# Fitting a minibinder to a metal-sensitive transcriptional repressor

The surface to be covered is a helical face of a metal-sensitive transcriptional repressor from Eubacteriales. It is rich in leucine and other nonpolar side chains, interspersed with charged ones.

Target sequence: MAEHAEAAKPDAAEKKAEHKEGKPCCCHKKKERSEKEYKDLIHRLNRIEGQIRGIRNMVEQDAYCPDILIQVAAANAALNSFNKVLLGNHLRTCVANDIREGHDETIDELLKVLQRLMK

The binder has 86 residues and meets this face with its first and fourth helices.

Starting binder: SQLLLEAMKVLYYYFVRQQLADDPEAFEKMMSKDLKTEKDVLDAYEESAQKVNKIFDNKSEDDQELYKDFAEVFEAFKEFYDRNNQ

The predicted pose of the binder on its target:
């Protein structure tokens, strides 16, 4: 029942290095910054959820269609911003390093995702 | 490799679409490049980046950060290319 995560300490660095192999990794280097980035992403999603709920209420109240469409456009813009942040985080933390090291697997994965996003 | 060139081209076209859409002349020019090799993509990116630099201050904060992230990715491509062509 106690799920207390221990903070990384100087003495724990050696244990951390031993467990580093075999784990998918790039984001773990910046654990504290990764949490800030995830909090920002969650905040953006919470805002978008509120926007969708607002659009639903406008439909239920038979709001003027152009007013609804303006709110839909705002929600689309917020999703596009979320996509830019999410992709940028991945480019900065994982993709550039994998390119420098010649690792092809994450590059192939990214290619497939981007091709879907551009359709 | 073939996979690397495909990834560079997809990233390049996504970059141009995200960063130069508001400059139609630059957008059309950079989308029309004939990209047959890794060097072609690196050269096109550099030209596109120069155009983006001229309008950088007018971009949203999210677009400014995305530009910086792409700059790091294309620097990594260039470093890898330079190592393999010496």
């Amino acid at each position: 029942m106690a799920e207390h995560a221990e903070a990384a300490k100087p003495d724990a660095a050696e244990k951390k290095a031993e467990h580093k192999e075999g784990k998918p990794c790039c984001c773990h280097k910046k654990k504290e910054r990764s949490e800030k980035e995830y909090k920002d992403l969650i905040h953006r999603l919470n805002r978008i959820e509120g926007q969708i709920r607002g659009i639903r209420n406008m439909v239920e109240q038979d709001a003027y269609c152009p007013d609804i469409l303006i709110q839909v456009a705002a929600a689309n813009a917020a999703l596009n911003s979320f996509n830019k942040v999410l992709l940028g985080n991945h480019l900065r933390t994982c993709v550039a390093n994998d390119i420098r090291e010649g690792h092809d697997e994450t590059i192939d994965e990214l290619l497939k995702v981007l091709q879907r996003l551009m359709k | 490799s073939q996979l690397l060139l495909e990834a560079m081209k997809v990233l390049y076209y996504y970059f141009v679409r995200q960063q130069l859409a508001d400059d139609p002349e630059a957008f059309e020019k950079m989308m029309s490049k004939d990209l047959k090799t890794e060097k072609d993509v690196l050269d096109a990116y550099e030209e596109s980046a120069q155009k983006v630099n001229k309008i950088f201050d007018n971009k949203s904060e999210d677009d400014q950060e995305l530009y910086k992230d792409f700059a790091e990715v294309f620097e990594a491509f260039k470093e890898f290319y330079d190592r393999n062509n010496q």

All structures and effects on binding here are computed, and none has been tested experimentally. Each round makes one edit to the parent, the best binder so far.

## Round 1: D62F

Q: In helix 4, D62 forms a salt bridge with target R44 and a hydrogen bond with target S81. Is the D62F variant predicted to bind more tightly than the parent?

A: No, less tightly. Its placement on the target is uncertain, but phenylalanine can make neither polar interaction, which may explain the loss.

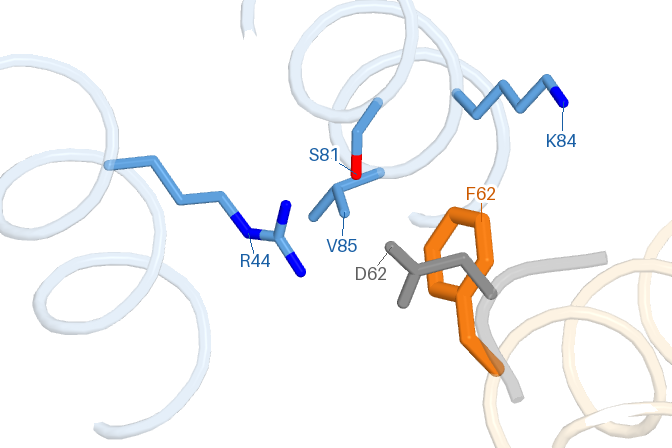
D62F near target R44, S81, K84 and V85, with the old side chain gray, the new one orange and target residues blue. Each close-up shows one of several predicted models, with close polar atoms joined by dashes; some don't hold up in repeat predictions, and the text doesn't count them.

## Round 2: A76L

Q: A76, in helix 4, rests against target A96, I99 and R100. Where does A76L belong: stronger binder, weaker binder or no change?

A: Weaker binder, by prediction. No reliable bound arrangement emerges, perhaps because leucine needs more room than this spot offers.

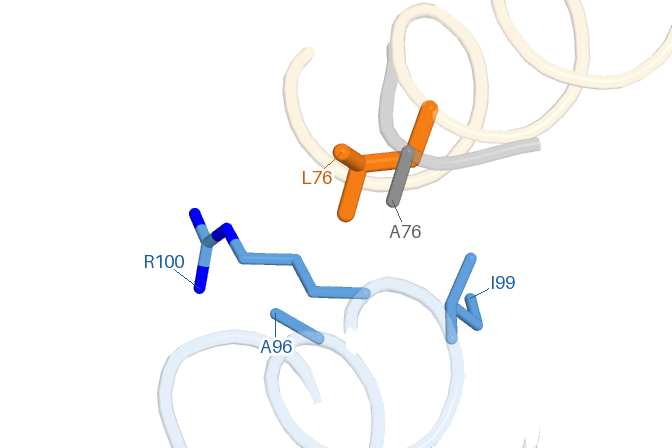
A76L beside target A96, I99 and R100.

## Round 3: R17K

Q: In helix 1, R17 touches target M118. Would R17K make a stronger or a weaker candidate for binding?

A: Neither; it seems equivalent in the model. Lysine hydrogen-bonds to the backbone of target M118 and, being long and positive, plausibly stands in for arginine. The parent keeps R17.

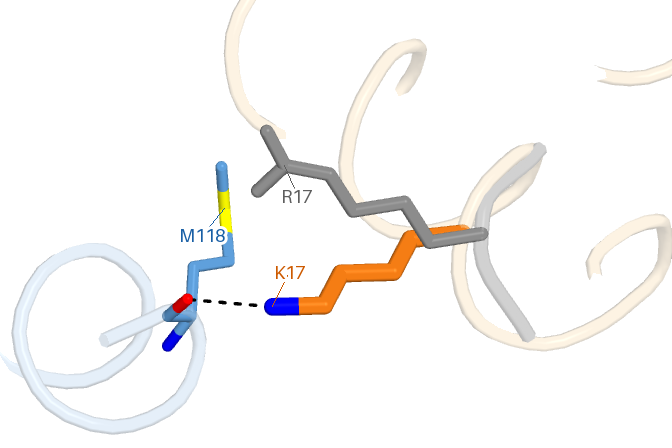
R17K beside target M118.

## Round 4: L4P

Q: L4, early in helix 1, only grazes target I107. What consequence does L4P have for binding?

A: Essentially none is predicted, and L4 stays. Proline also just brushes target I107. Although it often breaks helices, it is probably tolerated so near the start of one.

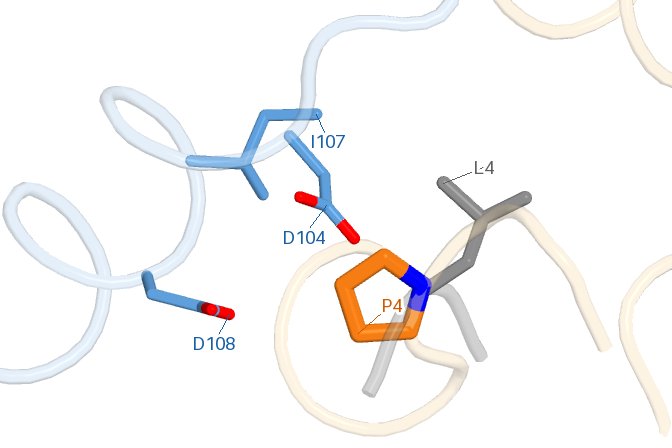
L4P near target D104, I107 and D108.

## Round 5: L66P

Q: L66, in helix 4, lies against target K84. Does L66P tend to improve or spoil binding?

A: It tends to spoil predicted binding. The modelled complex is too uncertain to read contacts from. Proline lacks a backbone hydrogen-bond donor and may distort this helix.

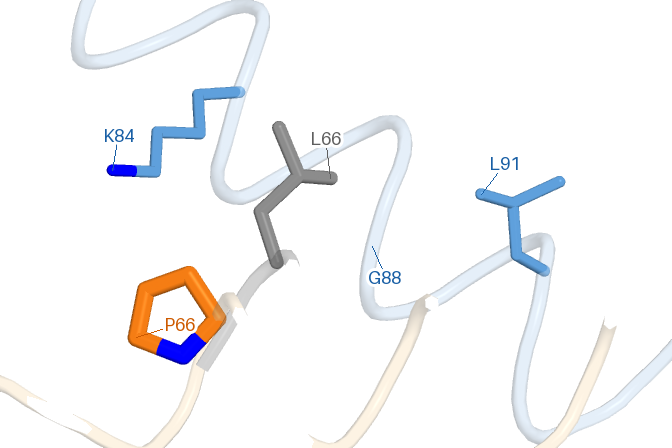
L66P near target K84, G88 and L91.

## Round 6: E72L

Q: E72, in helix 4, touches target A96 and forms a salt bridge with target R100. Does the E72L variant bind more tightly than the parent?

A: Yes, far more tightly in the prediction, and it becomes the parent. Leucine settles against target R92, while binder F80 gains contact with target R100. Packing along an arginine's hydrocarbon stem may be worth more here than the old salt bridge.

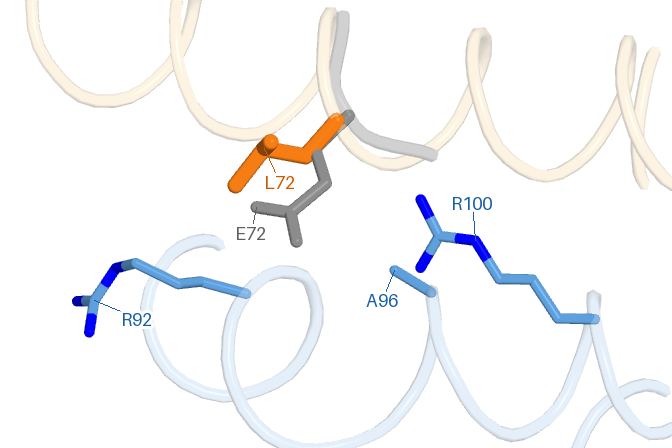
E72L with target R92, A96 and R100.

## Round 7: Y14F

Q: Y14, in helix 1, meets target L87, L114 and M118. Would you file Y14F under stronger, weaker or unchanged?

A: Weaker, the model suggests. Phenylalanine keeps those partners and adds target L117, so the contacts do not explain why losing the hydroxyl hurts.

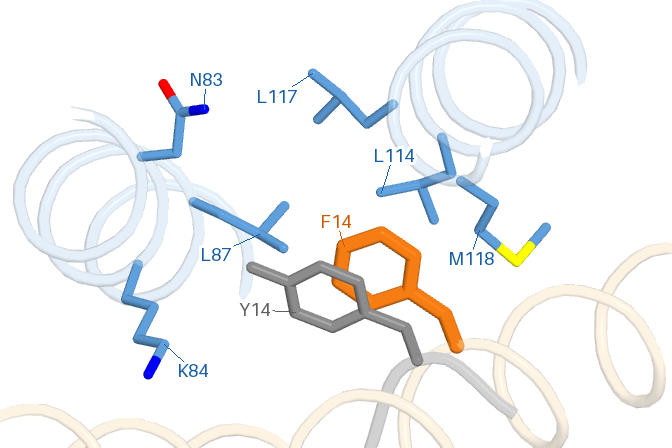
Y14F among target N83, K84, L87, L114, L117 and M118.

## Round 8: L66Y

Q: L66Y puts an aromatic ring where leucine meets target K84. Is this a stronger or a weaker candidate?

A: Much weaker, as computed. Tyrosine touches target K84 and G88, while binder F80 loses target R100. The bulkier ring may shift how helix 4 sits.

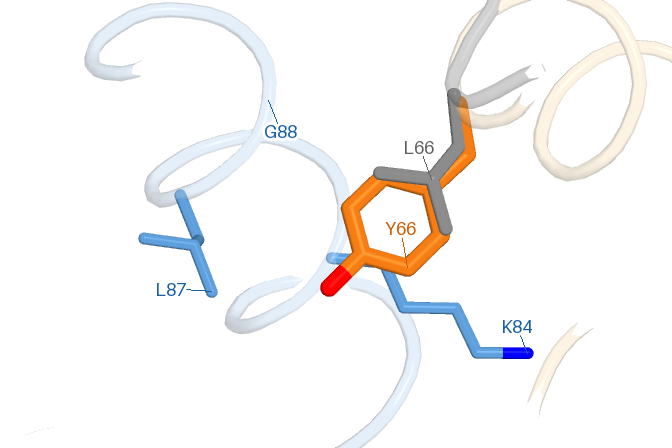
L66Y beside target K84, L87 and G88.

## Round 9: D63Y

Q: D63, in helix 4, makes a salt bridge with target K84. What does D63Y do to binding?

A: Predicted binding becomes far weaker. Tyrosine finds no lasting partner, and binder Y14 loses target L114. A new hydrogen bond from binder Q18 to target K84 apparently cannot replace the charge pair.

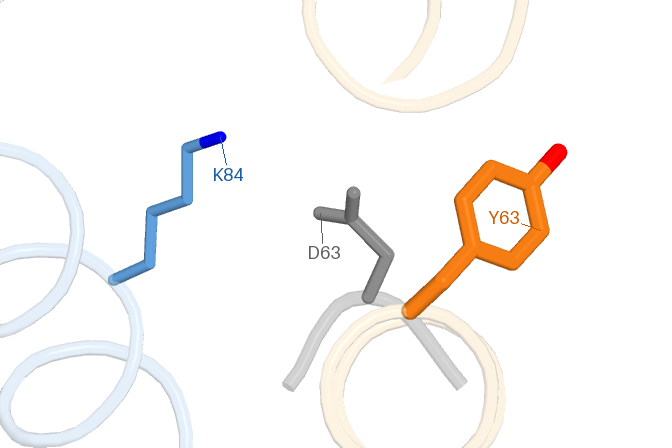
D63Y near target K84.

## Round 10: F80V

Q: Late in helix 4, F80 contacts target I99, R100 and G102. Is F80V likely to improve or spoil binding?

A: It is predicted to improve it greatly, and joins E72L in the parent. Valine touches only target I99, but elsewhere binder A7, D63 and D69 gain packing with target L111, K84 and L91, respectively. Removing the ring may let both helices settle better.

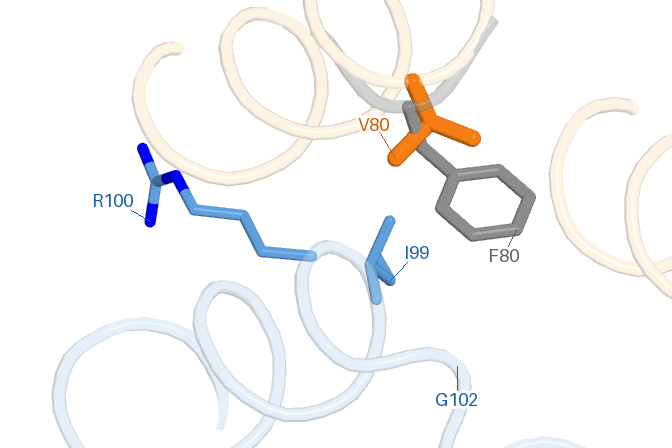
F80V with target I99, R100 and G102.

## Round 11: A76E

Q: A76 still sits against target A96, I99 and R100. Does the A76E variant hold the target more tightly than the parent does?

A: No, its modelled grip is far looser. Glutamate keeps those neighbors and forms a salt bridge with target R100, while binder E79 loses its own bridge to that residue. Together with A76L, this suggests a site suited to a small side chain.

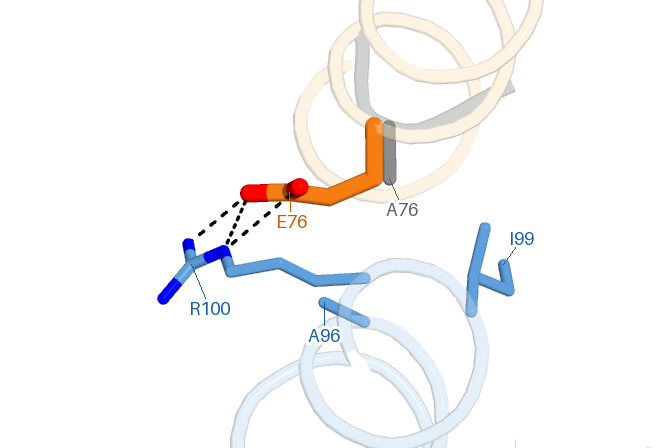
A76E beside target A96, I99 and R100.

## Round 12: R17L

Q: In this parent, R17 touches target M118 and hydrogen-bonds to its backbone. Which bin fits R17L: stronger, weaker or no change?

A: No appreciable change is predicted, so R17 stays. Leucine keeps the packing without the hydrogen bond, suggesting that neither the bond nor the charge matters much.

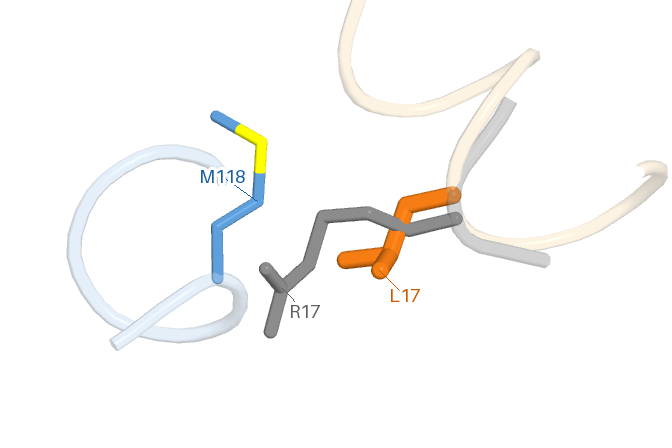
R17L beside target M118.

## Round 13: V73Y

Q: V73, in helix 4, leans on target L91. Would V73Y give a stronger or a weaker candidate?

A: Far weaker, it seems from the model, which cannot place this variant reliably. Tyrosine is probably too large for the middle of the interface.

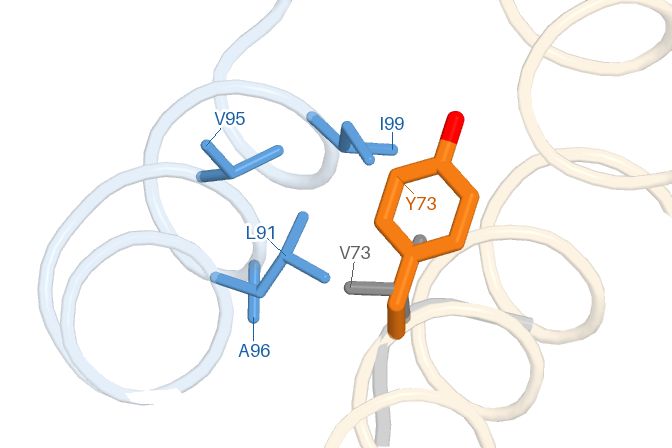
V73Y near target L91, V95, A96 and I99.

## Round 14: L11V

Q: L11, in helix 1, contacts target L114. How does L11V affect binding?

A: Computed binding is about unchanged, and L11 stays. Valine still reaches target L114, so a shorter nonpolar side chain appears sufficient.

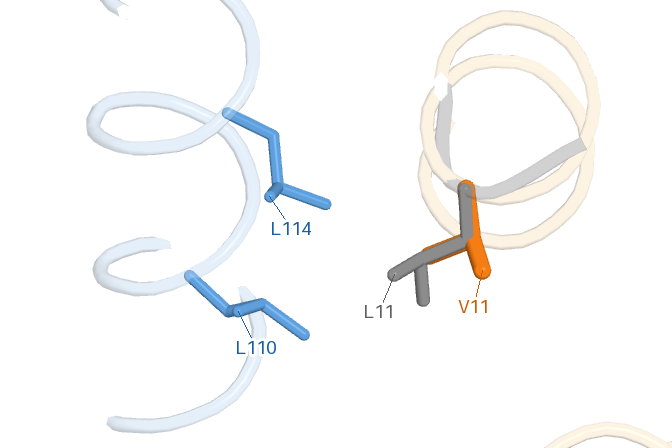
L11V near target L110 and L114, with the old binder laid onto the new pose.

## Round 15: L3M

Q: L3, at the start of helix 1, lies against target D104 and D108. Does L3M tend to help or harm binding?

A: It is predicted to do neither, and L3 stays. Methionine also reaches target I107 and L111, but those added contacts bring no evident benefit.

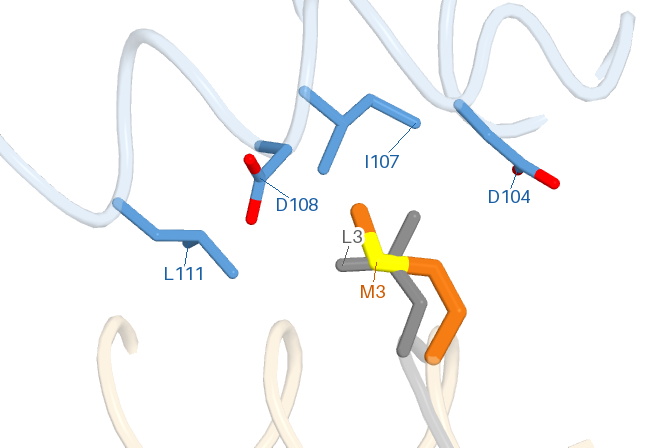
L3M with target D104, I107, D108 and L111.

## Round 16: L66Y

Q: L66 still meets target K84, now in a parent carrying F80V. Does the L66Y variant bind more tightly than this parent?

A: No, it is expected to bind less tightly. Tyrosine again touches target K84 and G88, and binder D63 loses its packing against that lysine. Crowding remains a plausible cause.

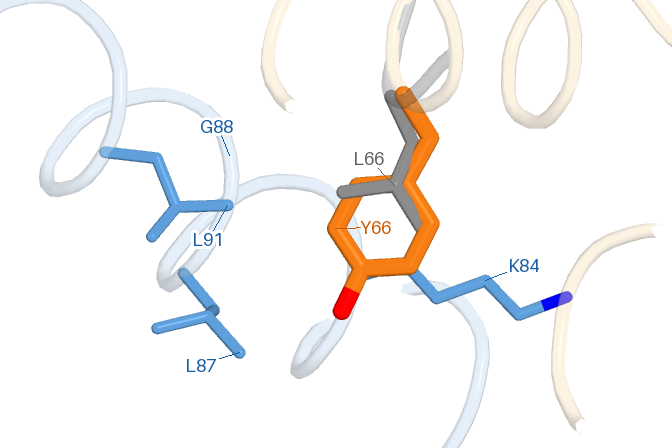
L66Y beside target K84, L87, G88 and L91.

## Round 17: V10A

Q: V10, in helix 1, touches target L111, L114 and Q115. Does V10A sort as stronger, weaker or unchanged?

A: Stronger, by prediction, and the edit is kept. Alanine retains only target L114, but binder L3 gains target I107, and binder L4 and M8 reach target I99. The smaller side chain may let helix 1 seat more favorably.

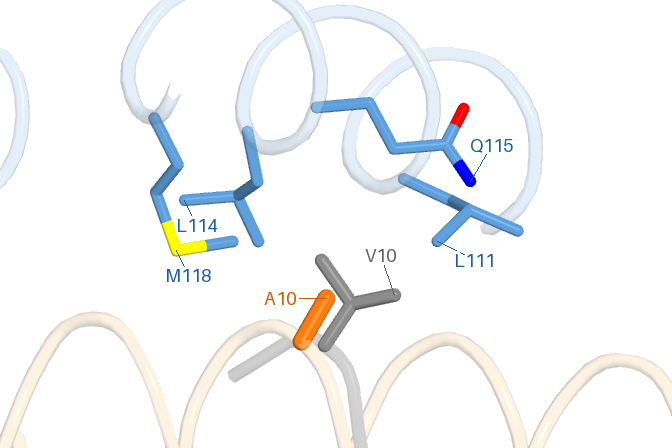
V10A with target L111, L114, Q115 and M118.

## What this target wants from a binder

The best design overall carries V10A, E72L and F80V. Its interface is modelled with confidence, and it is predicted to bind far better than the start.

Final binder: SQLLLEAMKALYYYFVRQQLADDPEAFEKMMSKDLKTEKDVLDAYEESAQKVNKIFDNKSEDDQELYKDFALVFEAFKEVYDRNNQ

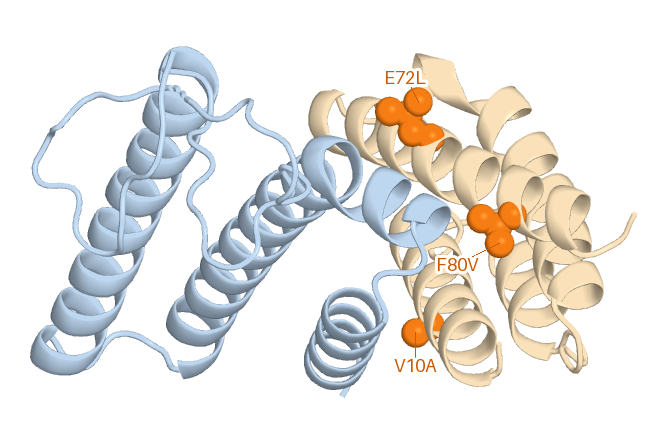
The final complex, with the target pale blue, the binder pale orange and the side chains changed by V10A, E72L and F80V as orange spheres.

The predictions favor a largely nonpolar center: binder Y14, hydroxyl included, against target L87, L114 and M118, and binder F70 and V73 against target L91. Leucines at binder positions 66 and 72 suit target K84 and R92. Around these, acidic side chains at binder positions 62 and 63 are favored opposite target R44 and K84. Binder D69 and E79 also pair with target R92 and R100, though they, like F70, go unedited here.

Compact side chains are favored at binder positions 10, 73, 76 and 80, while positions 3, 4, 11 and 17 tolerate the alternatives tried. The predictions argue against aromatic rings at 62, 63, 66, 73 and 80, proline at 66, and enlarging the alanine at 76.